User: How can a small helical protein fit a surface where exposed nonpolar side chains sit among charged ones? The target is 23S rRNA (Cytidine1920-2'-O)/16S rRNA (Cytidine1409-2'-O)-methyltransferase, and the minibinder has 89 residues.

Target: MAKQRLDTLLVEQGLCPSRQLAQRLIRAGEVKIDQQVIDKPGTLIATDAVIVLKQKPPYVSRGGEKLARALKIFNVQPKGKICLDGGISTGGFTDCLLQAEAKQVYGVDVGYGQVAWKIRQDPRVVLRERTNIRHLTPEDLYAVAAESATNEARKMPTLGVMDVSFISLVKVLPAFWSLLAHPREVVLLVKPQFEVGRDKIGKKGVVRDPKDQAIAILQVTQAAAQLGWHYRGLTWSETVGPAGNIEYLLWLCSDQKTQAYPELSELCEVTQAARQALSK

Starting binder: SIKEILEKQLELMEKLLKAFREGNDKEFEKLKLEYREKARELKFAIQKKDDKLEAINVVAEKVFSDYPEKFEEEAPKIIKALEEAIKEL

Predicted complex (target, then binder):
């Protein structure tokens, strides 16, 4: 009798689009076998077992839920827009944009073969895998226009989204600026643990102090302002990252209708609210 | 040193692959935390831009966080990248 890890089996049976999401659902008690909740992702299960989800996941990864909430709060509308996903991974952000009726999504990723099948097959998605966005130019990404002087230039994306780990957003923002066109509206997932100095990271890699989180976000907004972005808003993800790190969605635009970057006290109000909301 | 950090990351990735194949989730999660700690040490030890070393951290974290179902396929590639980085030092 064949047995398999529950998290793998959820993906193989098409019940969940990725193992990361499967592991989350399993640990959250969303998975039943024979009417019993199984909450350990590595549990070996018969491959012919009947598995029931309490609720189907809305996106190919939890990134989609993070972006969807931010788009709603900010009232950002992807409908009809050409979008850029600067770290597509399995495709959670892209899935969110597509379900919001984006016209087209360009996806960039350093890896290969990890984009969910649903996303890879969507004709609105243009993938550039094995590609470091920091060195990508518009000619590289939209190359067809450079070779065809007689055709309309491909329109560059006007809405960008970014979810990267270990690399500071400050290092990737210049390339992201050059890959977008006016009004360069962006929603960025800010992960404070990748923006702060060593002395601000606690044991287990967590940035717990809301003030240190706000300083990290301020540094990103200031770097973005030097490129031409202006601050529009900030919210937090209801899903914490590894080791309990709080993550933030930062809304910027180059149309200069607002201040270039916020005061630290403004950001602290949001980071304190996030801690309060997520600790209850 | 950078070399010592990379050697530890290599050791931990090999142990992670073993724990994954054995279905030992508790050991896998413990080792994943240890690997992330060394990855943070690597990030801070890189004083100037080093795209190759940064890419190792980025790829490993994506495997842990975004597509863990591919871990068995991807871990050997990460091990090879770590071995090559150590050799170049």
């Amino acid at each position: 009798m064949a047995k398999q890890r529950l998290d793998t089996l959820l993906v193989e049976q098409g019940l969940c689009p990725s193992r990361q999401l499967a592991q989350r659902l399993i640990r959250a008690g969303e998975v039943k076998i024979d009417q019993q909740v199984i909450d350990k992702p590595g549990t070996l299960i018969a491959t012919d077992a009947v598995i029931v989800l309490k609720q189907k996941p809305p996106y190919v990864s939890r990134g989609g839920e993070k972006l969807a909430r931010a788009l709603k709060i900010f009232n950002v509308q992807p409908k009809g827009k050409i979008c850029l996903d600067g770290g597509i991974s399995t495709g959670g952000f892209t899935d969110c944009l597509l379900q919001a009726e984006a016209k087209q999504v360009y996806g960039v990723d350093v890896g290969y073969g990890q984009v969910a099948w649903k996303i890879r097959q969507d004709p609105r998605v243009v993938l550039r895998e094995r590609t470091n966005i920091r060195h990508l130019t518009p000619e590289d990404l939209y190359a067809v226009a450079a070779e065809s002087a007689t055709n309309e230039a491909r329109k560059m994306p006007t809405l960008g989204v970014m979810d990267v780990s270990f690399i500071s957003l400050v290092k990737v923002l210049p390339a992201f600026w050059s890959l977008l066109a006016h009004p360069r509206e962006v929603v960025l997932l800010v992960k404070p643990q990748f923006e702060v100095g060593r002395d601000k990271i606690g044991k287990k890699g967590v940035v717990r102090d809301p003030k240190d989180q706000a300083i990290a976000i301020l540094q990103v907004t200031q770097a973005a302002a030097q490129l031409g972005w202006h601050y529009r808003g900030l919210t937090w993800s209801e899903t914490v990252g590894p080791a309990g790190n709080i993550e933030y969605l930062l809304w910027l635009c180059s149309d200069q209708k607002t201040q270039a970057y916020p005061e630290l006290s403004e950001l602290c109000e949001v980071t304190q609210a996030a801690r309060q909301a997520l600790s209850k | 040193s950078i070399k010592e950090i990379l050697e530890k990351q290599l050791e931990l990735m090999e142990k992670l692959l073993k724990a994954f194949r054995e279905g030992n989730d508790k050991e896998f999660e413990k080792l994943k935390l240890e690997y992330r700690e060394k990855a943070r040490e690597l990030k801070f030890a890189i004083q100037k831009k080093d795209d190759k070393l940064e890419a190792i951290n980025v790829v490993a974290e994506k495997v842990f966080s975004d597509y863990p179902e591919k871990f068995e396929e991807e871990a050997p590639k990460i091990i090879k990248a770590l071995e090559e980085a150590i050799k170049e030092l």

Expert: It has to cover nonpolar surface without burying charges that lack partners. Initially, binder helix 2 lies against target F166, I201 and P242, helix 3 reaches target V110, R134 and F166, and helix 4 meets target Q114. All structures and effects here are computed, and none is confirmed by experiment. Each mutant is made from and compared with the reference, the best design so far.

User: What does K80E in helix 4 do?

Expert: It ranks far lower than the start. Binder K80 has no stable target contact, and the mutant cannot be placed reliably, so contacts do not explain the cost of this charge reversal.

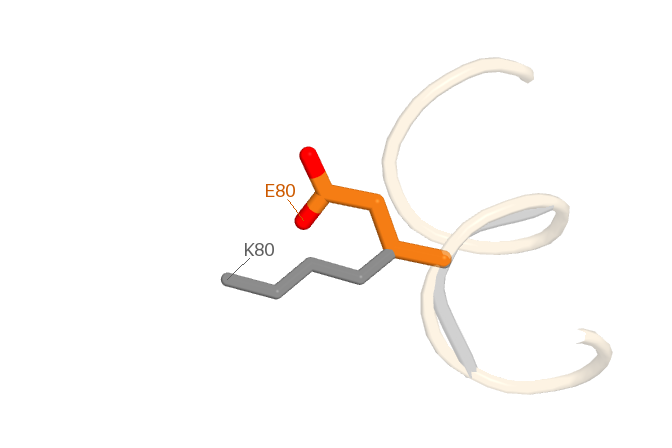
K80E with the old binder overlaid on the new pose, the old side chain gray and the new orange; target residues, blue in close-ups, are too distant to appear. Throughout, dashed lines are the polar contacts of just the one model drawn; the description keeps to bonds found in a majority of the models.

User: And E69W, in the same helix?

Expert: The predicted effect is negative. Binder E69 only grazes target S18 and Q20, and with the bulky tryptophan the binding pose is uncertain.

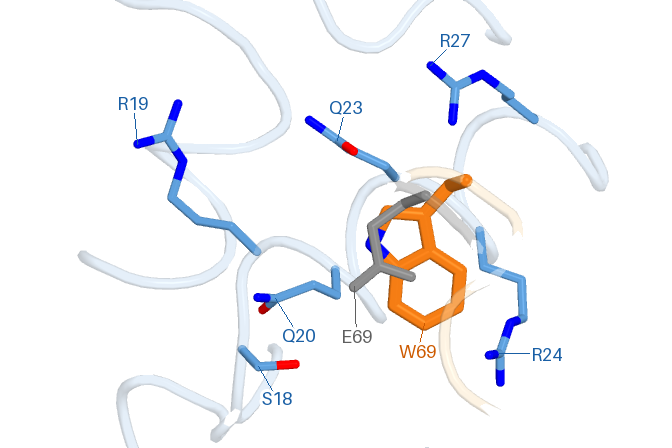
E69W with target S18, R19, Q20 and Q23.

User: How does E69I compare?

Expert: It also ranks lower than the reference. Isoleucine is smaller than tryptophan but likewise removes the charge, and it yields no dependable pose to interpret.

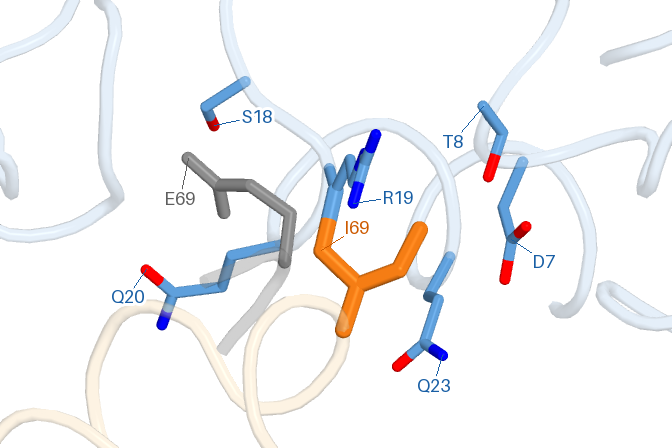
E69I with target D7, T8, S18 and Q20.

User: What about E69V?

Expert: This mutant is predicted to bind worse, again with uncertain placement. Binder position 69 may prefer a polar or acidic side chain, though its faint contacts cannot establish why. The start remains the reference.

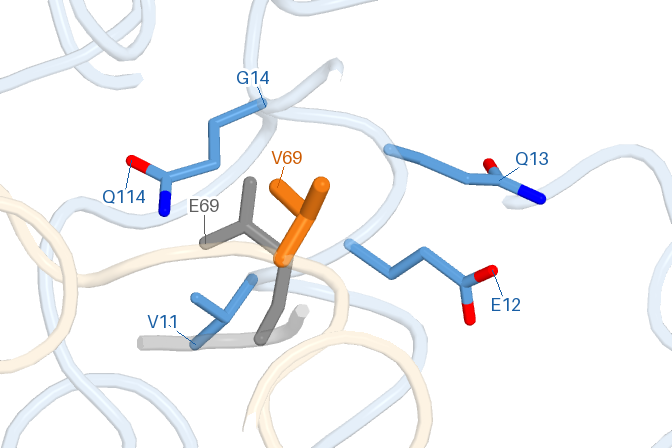
E69V, old binder overlaid on the new pose, with target V11, E12, Q13 and Q114.

User: What happens with K43F in helix 2?

Expert: It ranks higher and becomes the reference. Binder K43 lies against target F166 and hydrogen-bonds to the backbone of target F194. Phenylalanine gives up that bond and packs against both residues. An aromatic ring probably suits these nonpolar neighbors better than a charge does, even though binder R40 loses target I201 and binder E61 loses target S165.

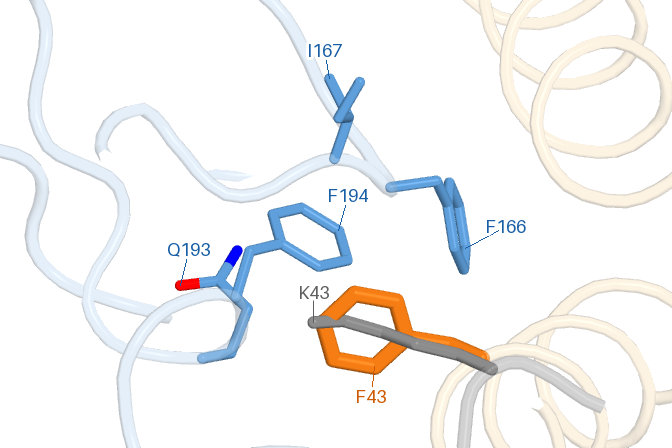
K43F with target F166, I167, Q193 and F194.

User: And R40M, a helical turn away?

Expert: The predicted effect is strongly positive, so R40M joins K43F in the reference. Binder R40 rests on target G205, whereas methionine reaches target F166 and F194, plausibly extending the nonpolar patch around binder F43. Elsewhere, binder K49 gains packing with target R134, binder D51 loses packing with target H135, and binder E54 trades its salt bridge to target K171 for contact with target I167.

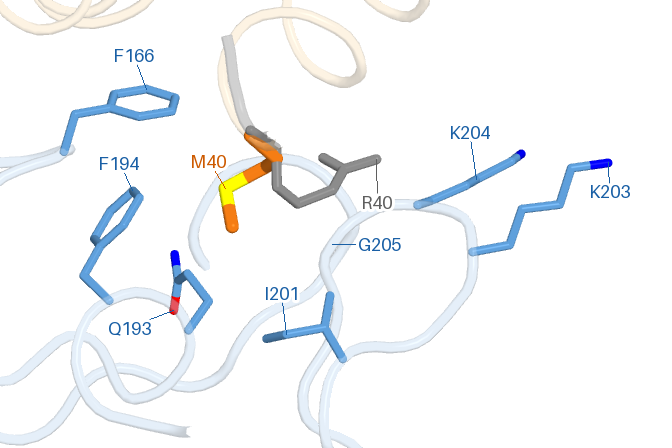
R40M with target F166, F194, I201 and G205.

User: What does methionine do at position 43, as F43M?

Expert: It is predicted to destabilize the complex, so F43 stays. Binder M43 still touches target F166 and F194, and binder D51 and E54 recover their lost contacts. A flexible chain may simply fit those target rings less well than another ring does.

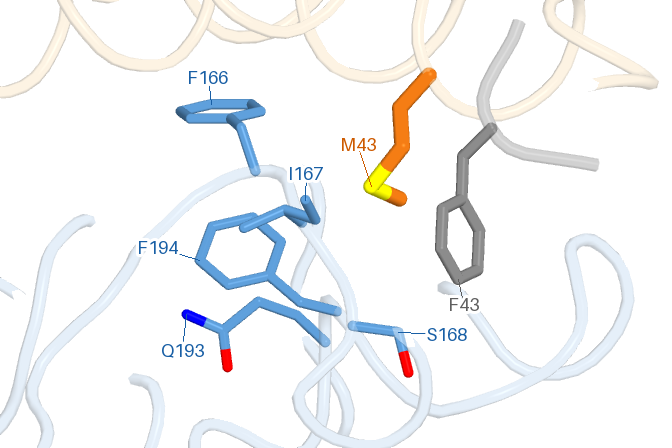
F43M with target F166, I167 and F194.

User: How does E54Q in helix 3 fare?

Expert: It ranks about level with the reference and is not kept. Binder E54's salt bridge to target R134 gives way to hydrogen bonds with target N132 and the S165 backbone. Glutamine retains target I167 and adds F166, while binder M40 loses target F166. The gains and losses may cancel.

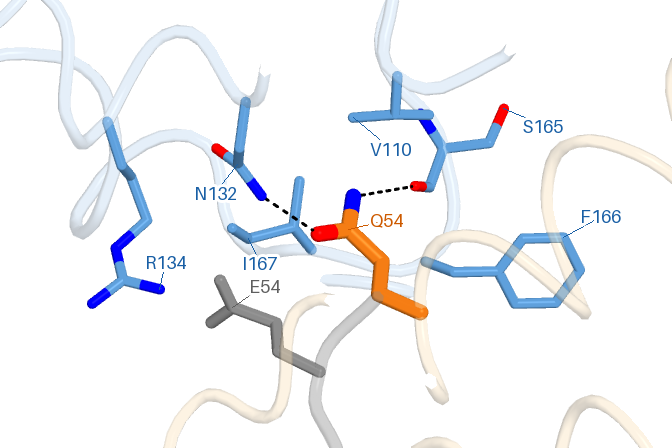
E54Q with target N132, R134, S165 and F166.

User: And E61L, further along that helix?

Expert: It is predicted to bind far worse. Either side chain packs against target F166, but binder E54 and V58 lose target I167, and binder E74 loses its hydrogen bond to target Q114. Binder D66 picks up target T90. The glutamate may help seat helix 3, so being near an aromatic residue does not by itself call for a hydrophobic side chain.

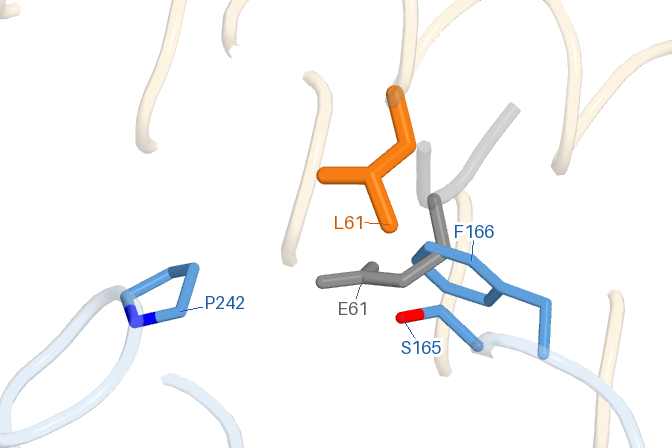
E61L with target S165, F166 and P242.

User: What about F43N/F44A in helix 2?

Expert: The pair ranks far lower. Binder N43 keeps target F166 but loses F194. Binder F44 spans target G197, R198 and I201, of which alanine reaches only R198. Lost nonpolar coverage is a likely cause, despite new contacts from binder K48 to target S168 and K171, but the cost cannot be divided between the edits.

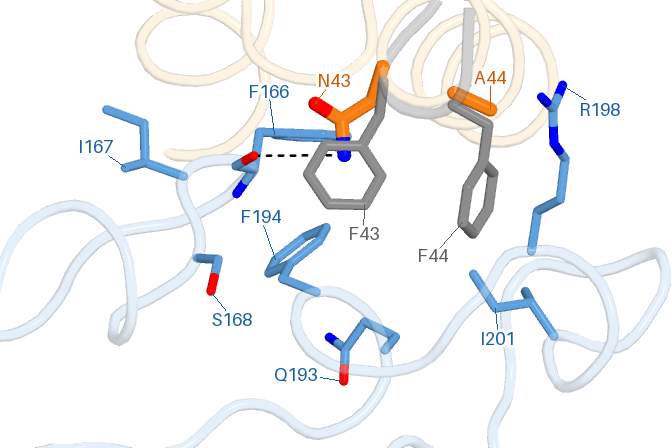
F43N/F44A with target F166, F194, R198 and I201.

User: What does F43H do alone?

Expert: Its predicted effect is strongly negative. Histidine touches target F166 and hydrogen-bonds to its backbone, but lacks phenylalanine's contact with target F194. Binder M40 also loses target F166. A smaller, more polar ring apparently cannot bridge the target's aromatic residues.

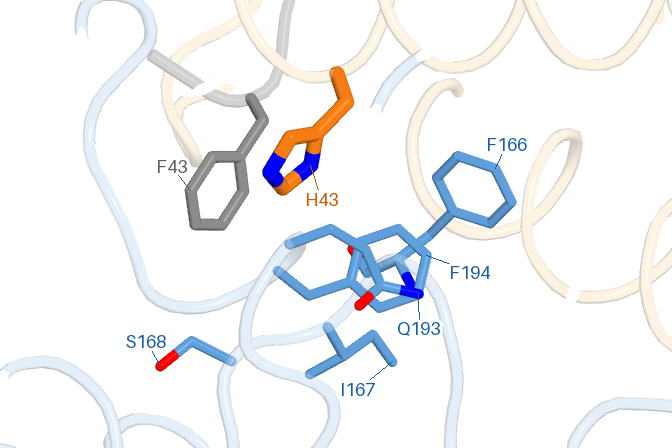
F43H with target F166, S168 and F194.

User: And F44L/K70N, in helices 2 and 4?

Expert: Together they are predicted to destabilize the complex greatly. Binder L44 keeps target R198 and I201 and adds a backbone hydrogen bond to R198, but loses target G197. Binder K70 only brushes target G113 and Q114, and N70 has no lasting contact. The pose shifts and binder M40 leaves target F166. Either edit could be responsible.

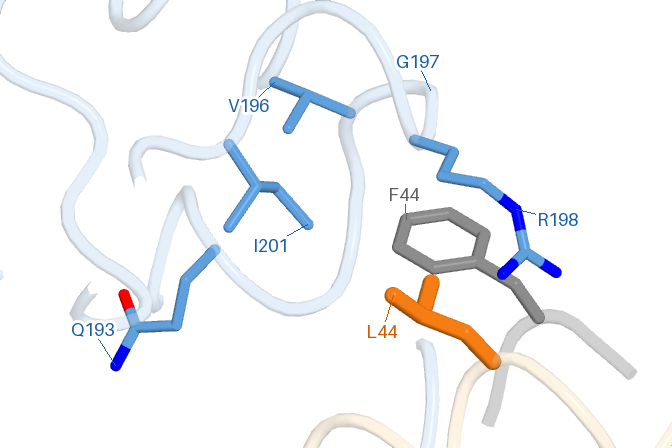
F44L with target G197, R198 and I201.

User: What about R36L/K48D, in helix 2 and the following loop?

Expert: This mutant is predicted to bind better, and both edits enter the reference. Binder L36 keeps arginine's contact with target P242 and adds A243. Binder K48 has no stable partner, whereas D48 forms a salt bridge with target K171, touches target I167 and hydrogen-bonds through its backbone to target R134.

An acid plausibly suits that basic patch, as leucine suits proline and alanine, but neither edit is isolated. The binder also shifts, bringing its A55 onto target V110 and its V59 onto target Q114, while its M40 loses target F166 and its F44 loses target G197.

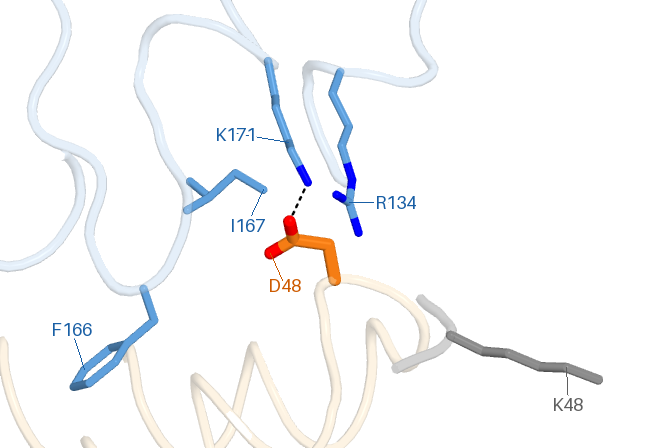
K48D, old binder overlaid on the new pose, with target R134, I167 and K171.

User: How does V58T/D66E, in helix 3 and the next loop, compare?

Expert: The predicted effect is neutral, and the reference stands. Binder T58 keeps target V110 but exchanges valine's packing against target S165 and F166 for a hydrogen bond to the S165 backbone. Binder D66 contacts target S61 and R62, while the longer E66 bonds to the target G63 backbone and pairs with target K66. It also approaches the like charge of target D163, which may offset those gains.

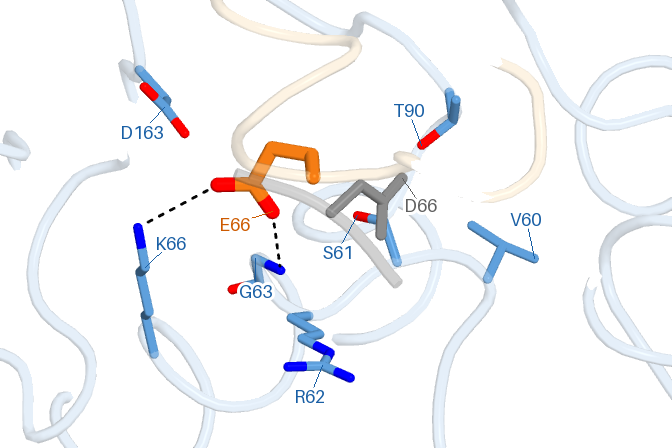
D66E with target S61, G63, K66 and D163.

User: What happens with F43I?

Expert: It ranks far lower. Isoleucine holds target F166 but loses F194, the pose moves, and binder D48 loses target I167. Hydrophobicity alone seems insufficient, as the short, branched side chain probably lacks the ring's reach.

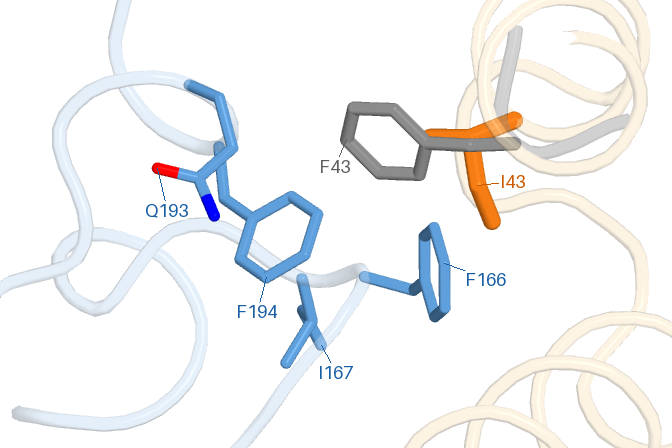
F43I with target F166, I167 and F194.

User: And E69D in helix 4?

Expert: Predicted binding is essentially unchanged, so the edit is not kept. Neither acid has a persistent target contact. That fits a preference for polarity or negative charge here, although the hydrophobic replacements belong to an earlier reference.

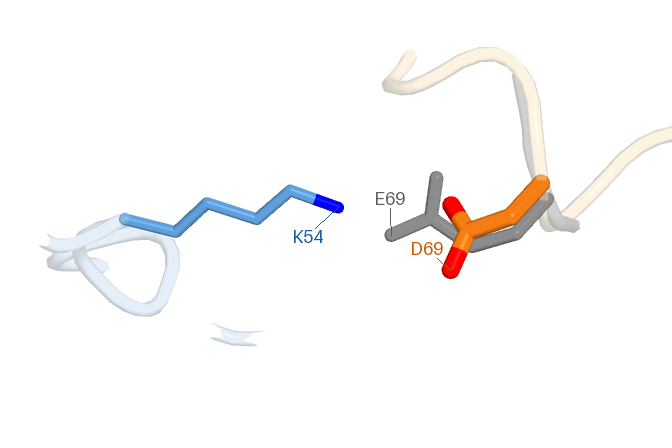
E69D with target K54.

User: Which design ranks highest overall?

Expert: The one carrying R36L/R40M/K43F/K48D, which ranks far higher than the start and has a confidently predicted interface.

Its sequence: SIKEILEKQLELMEKLLKAFREGNDKEFEKLKLEYLEKAMELFFAIQDKDDKLEAINVVAEKVFSDYPEKFEEEAPKIIKALEEAIKEL

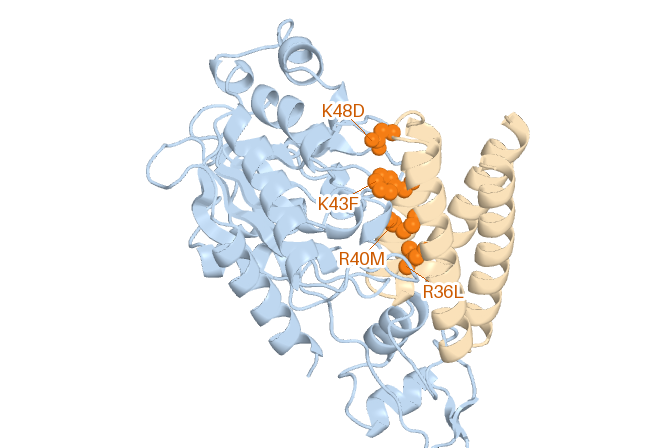
The whole final complex, target pale blue and binder pale orange, with R36L/R40M/K43F/K48D as orange spheres.

User: What does this target want from a binder?

Expert: The predictions favor a nonpolar face on helix 2: phenylalanine at binder position 43 bridging target F166 and F194, with methionine at 40 beside it. They also favor binder F44 against target R198 and I201, binder L36 against target P242 and A243, and binder D48 beside target K171, though that evidence comes from paired edits.

Around this face, the best model matches acids to basic residues. Binder D51 and E54 pair with target R134, although glutamine is tolerated at 54. Binder E61 pairs with target K191 and hydrogen-bonds to target S165.

The predictions disfavor polar, branched or flexible replacements for binder F43, leucine at 61, hydrophobic residues at 69 and glutamate at 80, even though those last two positions have little or no contact with the target.